# Nanobody mutations against a ribonuclease P protein

The target was the protein component of ribonuclease P, the enzyme that trims the 5′ ends of precursor tRNAs, from Planctomycetota.

Target sequence: MNAQNEEHSPLAETPRLTFPPHFRIRSSLDFERIYAQKARFSDPVMLIFAAPNDLPHPRIGLSVSRRHGNSVKRHRLRRLLREAFRLEQHHLPVGIDFILIPGRETATATQADYRRSLVKLAQRAAERWR

Starting nanobody: QVQLQESGGGLVQPGGSLRLSCAASGSINSNTYVGWYRQAPGKQREPVAISYSDGITEYAEPVKGRFTISRDNAQNKVYLQMNSLKPEDTAVYYCWLAIRFGRRISWGQGTQVTVSS

A model of the two together, with the target as the first chain:
């Protein structure tokens, strides 16, 4: 961890920046708005769709369908995605809504893989609107 | 990375006023969210006020009508005008800044506000 240390540890020092907001997207209107942006980014671990928002933080929605597996597997995938967001939210760009969709490598991908993929894909999304 | 420095804290009697100032080392512009949070002794940090990039402001319920956030983008400063101060407003006040589509959130070192007789 030597030469690439973060200036601040977001998990230890990050204050709450907004009033108790919902960081989860559940509304079908929001999903439709985000999909309509047609801003798609993917790797073997996950696929995201992104759209700007006006909040000083990201939000996520999860899209885990029956094609991703049975009920037990889908529940596990939702947990991995939620946990990746919880752990990485302070490294994600602010002002963007993301829809997270599991990719093809669900059997072998670890929690760390989901975290790295989320950060990488979200950064690519942010570059679209900078 | 933008650095922030708060000032303007101090000791004040109940009913008094203070104006906190926060100087930013980098640009505050239409892509910048700014705000204040506070931490009282033995309590968790809580948001106080937010100025969104479009100029809309939002306040914590206990401070509505008494506190006003403002910004001077030309001078890279953020302010918190605090009127009708109460003992429960005693806390360390921190400013913070986030840049739309950016990955970093900056915050200052804090300034102490003490409201007591």
């Amino acid at each position: 961890m030597n030469a690439q240390n973060e200036e601040h540890s977001p998990l230890a020092e990050t204050p709450r920046l907004t009033f108790p907001p919902h960081f989860r997207i559940r509304s079908s209107l929001d999903f439709e708005r985000i999909y309509a942006q047609k801003a798609r980014f993917s790797d073997p671990v996950m696929l995201i769709f992104a759209a700007p928002n006006d909040l000083p933080h990201p939000r996520i929605g999860l899209s885990v369908s029956r094609r991703h597996g049975n009920s037990v597997k889908r529940h596990r995938l939702r947990r991995l995605l939620r946990e990746a967001f919880r752990l990485e939210q302070h490294h994600l760009p602010v002002g963007i809504d993301f829809i997270l969709i599991p990719g093809r490598e669900t059997a072998t991908a670890t929690q760390a893989d989901y975290r790295r993929s989320l950060v990488k894909l979200a950064q690519r999304a942010a570059e679209r609107w900078r | 990375q933008v650095q922030l420095q708060e000032s303007g804290g101090g000791l004040v009697q109940p009913g008094g006023s203070l104006r906190l100032s926060c100087a930013a080392s980098g640009s505050i512009n239409s892509n910048t969210y700014v705000g204040w949070y506070r931490q009282a002794p033995g309590k968790q940090r809580e948001p106080v006020a937010i100025s969104y990039s479009d100029g809309i402001t939002e306040y914590a319920e206990p401070v509505k009508g008494r506190f006003t956030i403002s910004r001077d983008n030309a001078q890279n400063k953020v302010y918190l005008q605090m009127n009708s101060l109460k003992p429960e407003d005693t806390a360390v006040y921190y400013c913070w800044l986030a840049i739309r589509f950016g990955r970093r959130i900056s915050w200052g070192q804090g300034t102490q506000v003490t409201v007591s007789s």

Numbering is sequential along each chain, without an antibody scheme. The target site combined loops around P15–F19, N53–P56 and L92–G95 with nearby strands and a helix carrying Q123 and W129. The nanobody met it with all three CDRs and several framework residues. All structures and binding outcomes here are predictions, with no experiments behind them.

## 1. Y33F+Y59H+I99T

This mutant ranked better than the start and became the running best. In CDR1, F33 kept the tyrosine's packing against target D54, L55 and P56 but gave up its hydrogen bond to the L55 backbone. Binder positions 59 and 99 only grazed the target before and after. The pose also shifted, so no single mutation could be credited.

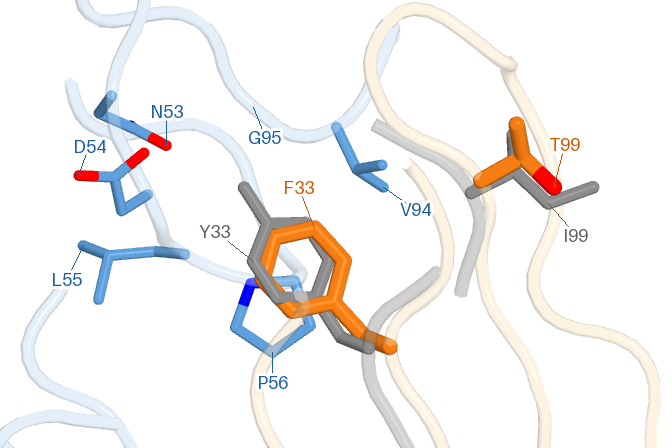
Y33F and I99T near target D54–P56 and V94, with old side chains gray, new ones orange and target residues blue. Dashes in these pictures mark polar contacts in a single prediction; the discussion ignores those that don't recur across predictions.

## 2. G102R+R103F

Predicted affinity rose, and both CDR3 mutations were carried forward. R103 had rested against target H91, whereas F103 packed against L92, P93, Q123 and A126, a largely nonpolar patch suited to an aromatic ring. R102 preserved the backbone hydrogen bond to target V94, although it brought positive charge near R130. In the shifted pose, binder F33 also reached V94.

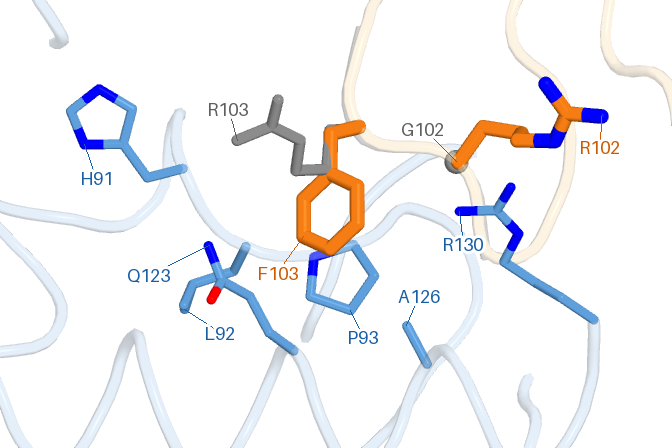
G102R and R103F near target L92, P93, Q123, A126 and R130, with the old binder laid onto the new pose.

## 3. F33Y

Restoring tyrosine was strongly disfavored by the calculation, and F33 stayed. The hydrogen bond to the target L55 backbone returned, but packing on V94 disappeared. Nonpolar contact was apparently worth more here than the hydroxyl's bond.

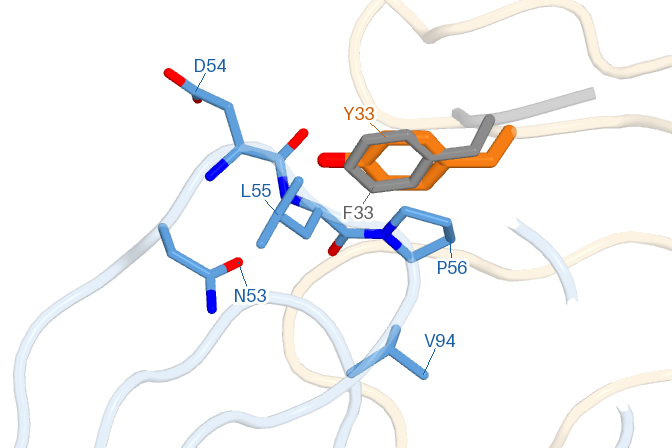
F33Y beside target D54–P56 and V94.

## 4. F33Y+R100H

This pair ranked far worse than the running best and could not be placed reliably on the target. In CDR3, R100 had formed a salt bridge with target D54 and a hydrogen bond to the N53 backbone. Shorter, mostly neutral histidine would struggle to replace it, but F33Y was already costly alone.

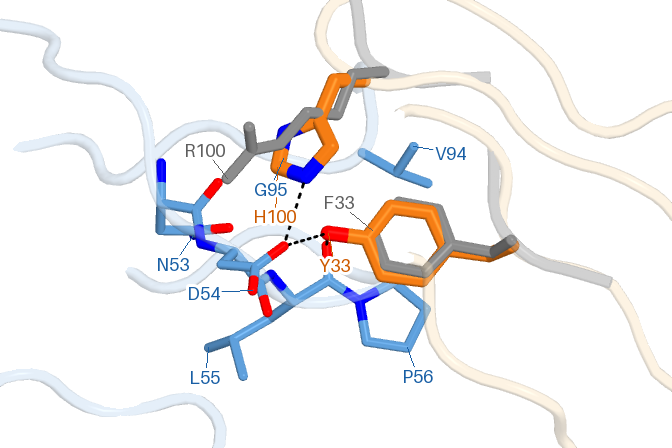
F33Y and R100H near target N53–P56 and V94.

## 5. A98S

The predicted effect was strongly negative. In CDR3, A98 had packed against target V94, which serine only brushed. The pose moved, separating binder F33 from V94 and binder P47 from target R16 and F19. A hydroxyl probably fitted poorly at this nonpolar contact.

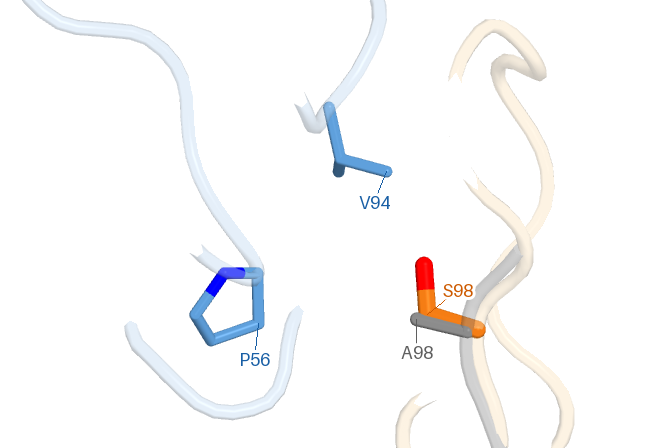
A98S near target P56 and V94.

## 6. A98G

Glycine also ranked far worse, leaving the binding mode uncertain. It removed the methyl group that had met target V94 and would make the backbone more flexible. Together with serine, this suggested a need for a small nonpolar side chain, and A98 was retained.

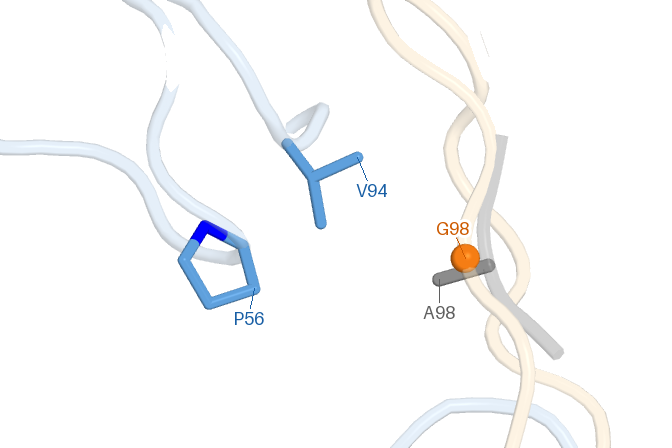
A98G near target P56 and V94.

## 7. F33Y+T99I+F103R

Predicted affinity fell with these three reversions. R103 contacted target H91 and L92 but lacked the phenylalanine's contacts with P93, Q123 and A126. Y33 bonded to the target L55 backbone and this time retained V94 while losing D54; position 99 stayed marginal. The penalty was smaller than for F33Y alone, suggesting that these positions did not act independently.

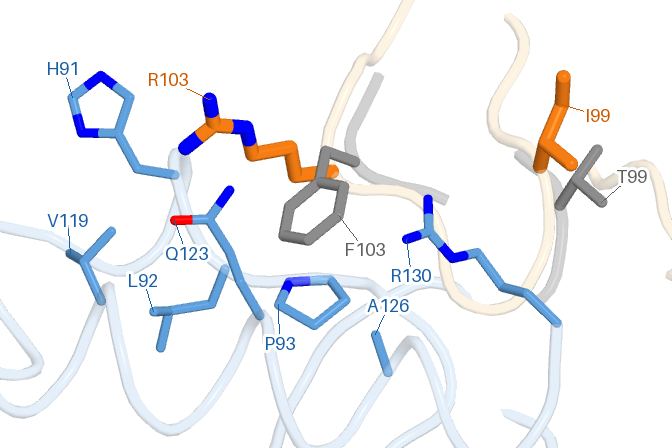
T99I and F103R near target H91–P93, Q123 and A126.

## 8. R102S

The ranking was essentially unchanged, so R102 stayed. Serine kept the backbone hydrogen bond to target V94 and removed the like charge near R130, which now bonded to the backbone of binder F101. The main chain seemed to matter more than the side chain at position 102.

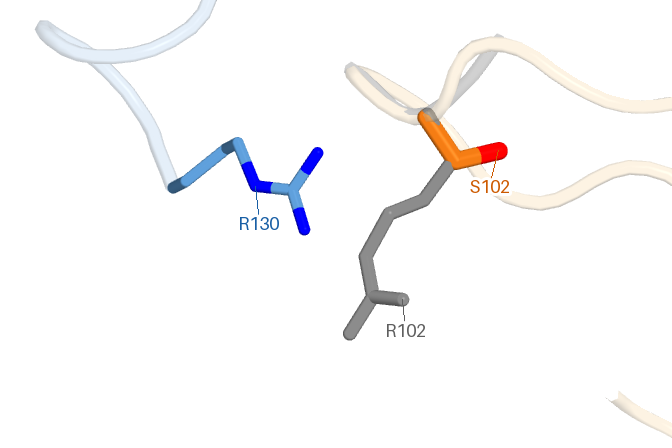
R102S beside target R130.

## 9. S53D

This CDR2 mutation was predicted to impair binding severely. S53 had no persistent target contact, and aspartate barely reached target R16. Binder P47 lost R16 and binder Y52 lost T18, while F101 gained G95. An added negative charge beside the binder's own D54 may have disturbed the loop, though the contacts did not establish a cause.

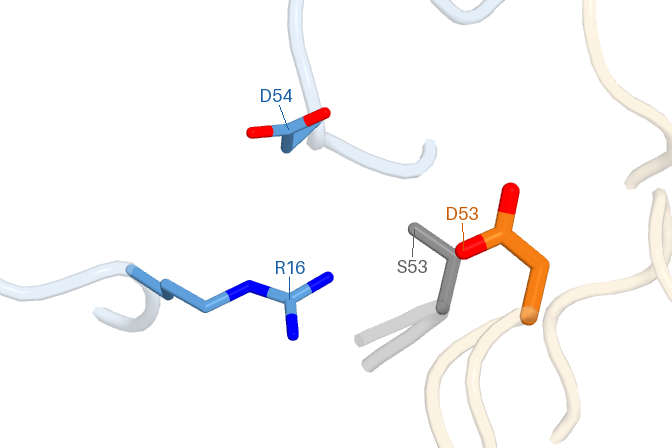
S53D with target R16 and D54.

## 10. F33H

Histidine ranked far below the running best and yielded no dependable pose. Its smaller, polar ring was presumably a poor substitute against target L55, P56 and V94. As with tyrosine, a more polar residue here was disfavored.

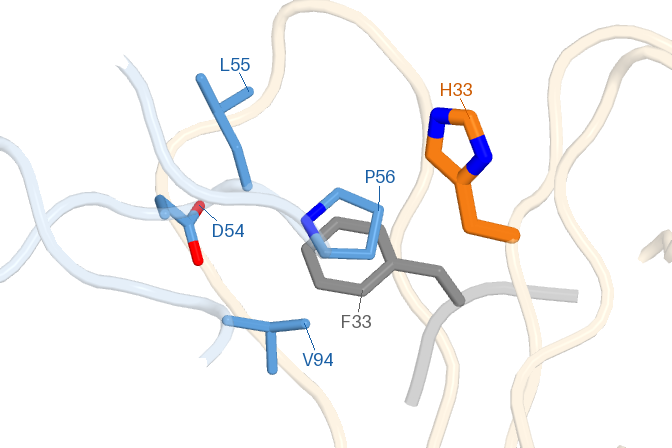
F33H near target D54–P56 and V94.

## 11. R100T+S106I

Predicted affinity dropped sharply, and the complex could not be modelled with confidence. Threonine lacked the reach and charge for R100's salt bridge to target D54, while binder S106 had made no stable contact. Losing arginine was a plausible cause, but neither mutation was tested alone.

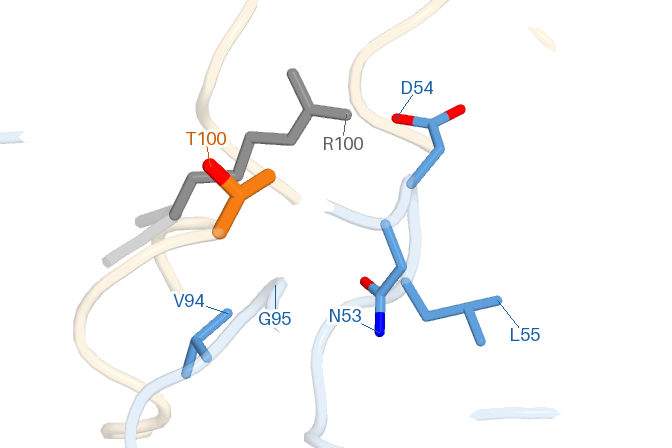
R100T near target N53–L55, with the mutant laid onto the earlier design's pose.

## 12. D54N

The calculation favored this mutation at the binder's position 54, and it joined the running best. Neither aspartate nor asparagine touched the target consistently, so contacts did not explain the gain. Together with S53D, it suggested that negative charge was unhelpful in this part of CDR2.

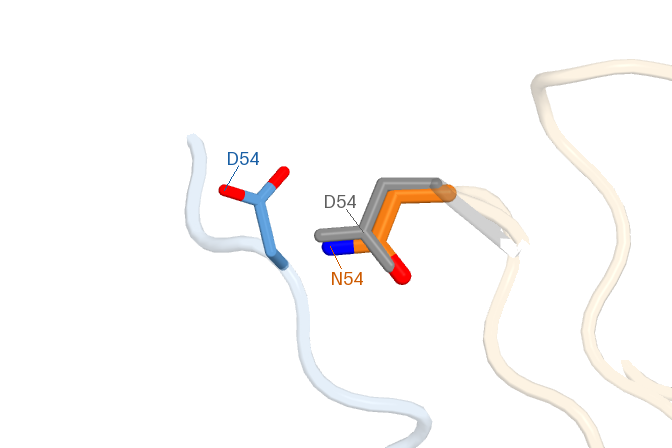
Binder D54N shown with the target's own D54.

## 13. I50F

The predicted effect was negative. In CDR2, I50 had packed against both target F19 and P56, whereas phenylalanine met L17 instead. The larger ring apparently could not bridge the two target loops as the branched side chain had.

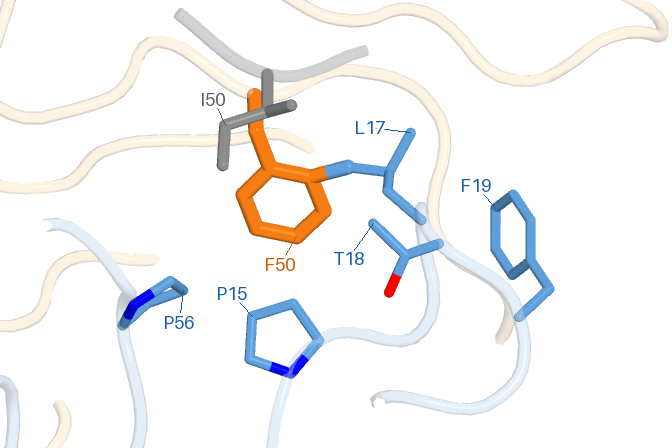
I50F among target L17, F19 and P56.

## 14. Y52I+R102G

This mutant ranked worse. In CDR2, isoleucine exchanged Y52's packing on target T18 and P56 for contact with target D54. G102 kept the backbone bond to V94 but lost packing on R130, and binder A98 lost V94. Serine's tolerance at 102 pointed toward Y52I as the cause, although glycine's flexibility could have contributed.

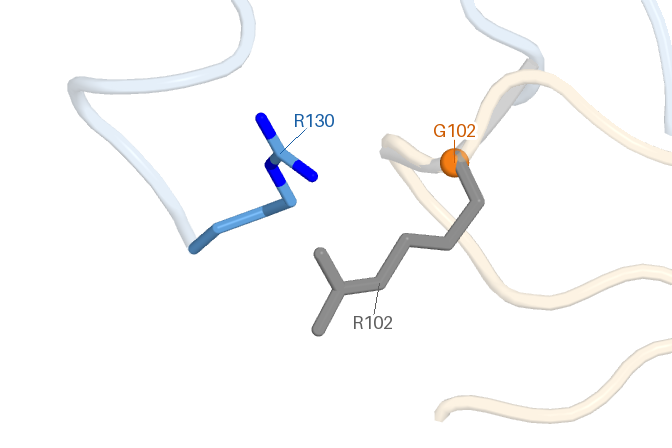
R102G beside target R130.

## 15. F101W+I105L

The calculation strongly disfavored this CDR3 pair. W101 retained the phenylalanine's packing on target P52, I96, W129 and R130 and its backbone bond to V94. L105 packed on target P15 and L17, where isoleucine had only skimmed L17. Binder Y52 lost T18 and F103 lost A126. The extra bulk may have displaced neighbors, but the contacts did not clearly account for so large a penalty.

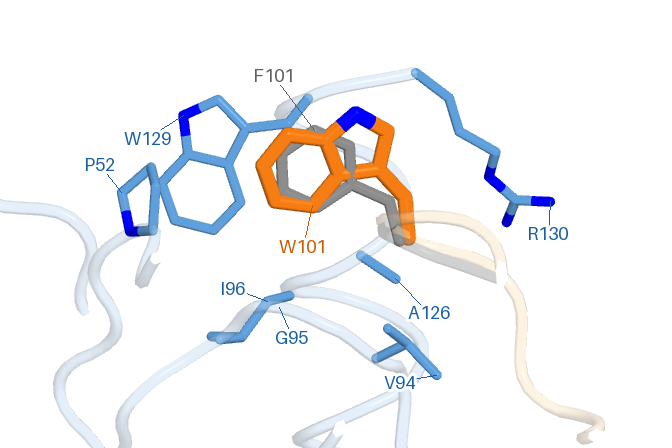
F101W among target P52, I96, W129 and R130.

## The resulting design and the target's preferences

The overall best was mutant 12, carrying Y33F+D54N+Y59H+I99T+G102R+R103F. It ranked far better than the start, with a confidently predicted interface.

Final nanobody: QVQLQESGGGLVQPGGSLRLSCAASGSINSNTFVGWYRQAPGKQREPVAISYSNGITEHAEPVKGRFTISRDNAQNKVYLQMNSLKPEDTAVYYCWLATRFRFRISWGQGTQVTVSS

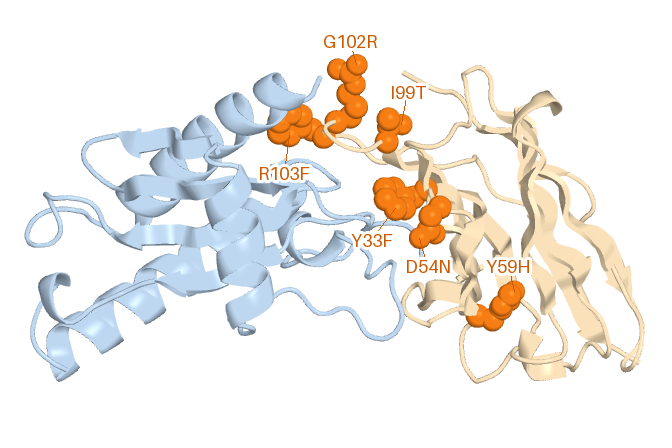
The final complex, with the target pale blue, the binder pale orange and side chains changed from the start as orange spheres.

The predictions favored nonpolar packing around target P56 and V94: phenylalanine at binder 33, alanine at 98 and branched isoleucine at 50, which also reached F19. Binder W96 and framework residues including Y37, P47 and W107 covered the target's P15–F19 loop, but were never varied.

Evidence from combined mutations supported keeping binder Y52 against target T18 and P56, R100 against target D54, F101 against P52, I96 and W129, and F103 against the patch spanning L92 and A126. Binder 101 and 102 made backbone bonds to target V94, and 102 tolerated either arginine or serine.

The calculations argued against more polar rings at binder 33, serine or glycine at 98, phenylalanine at 50, and aspartate at 53 or 54.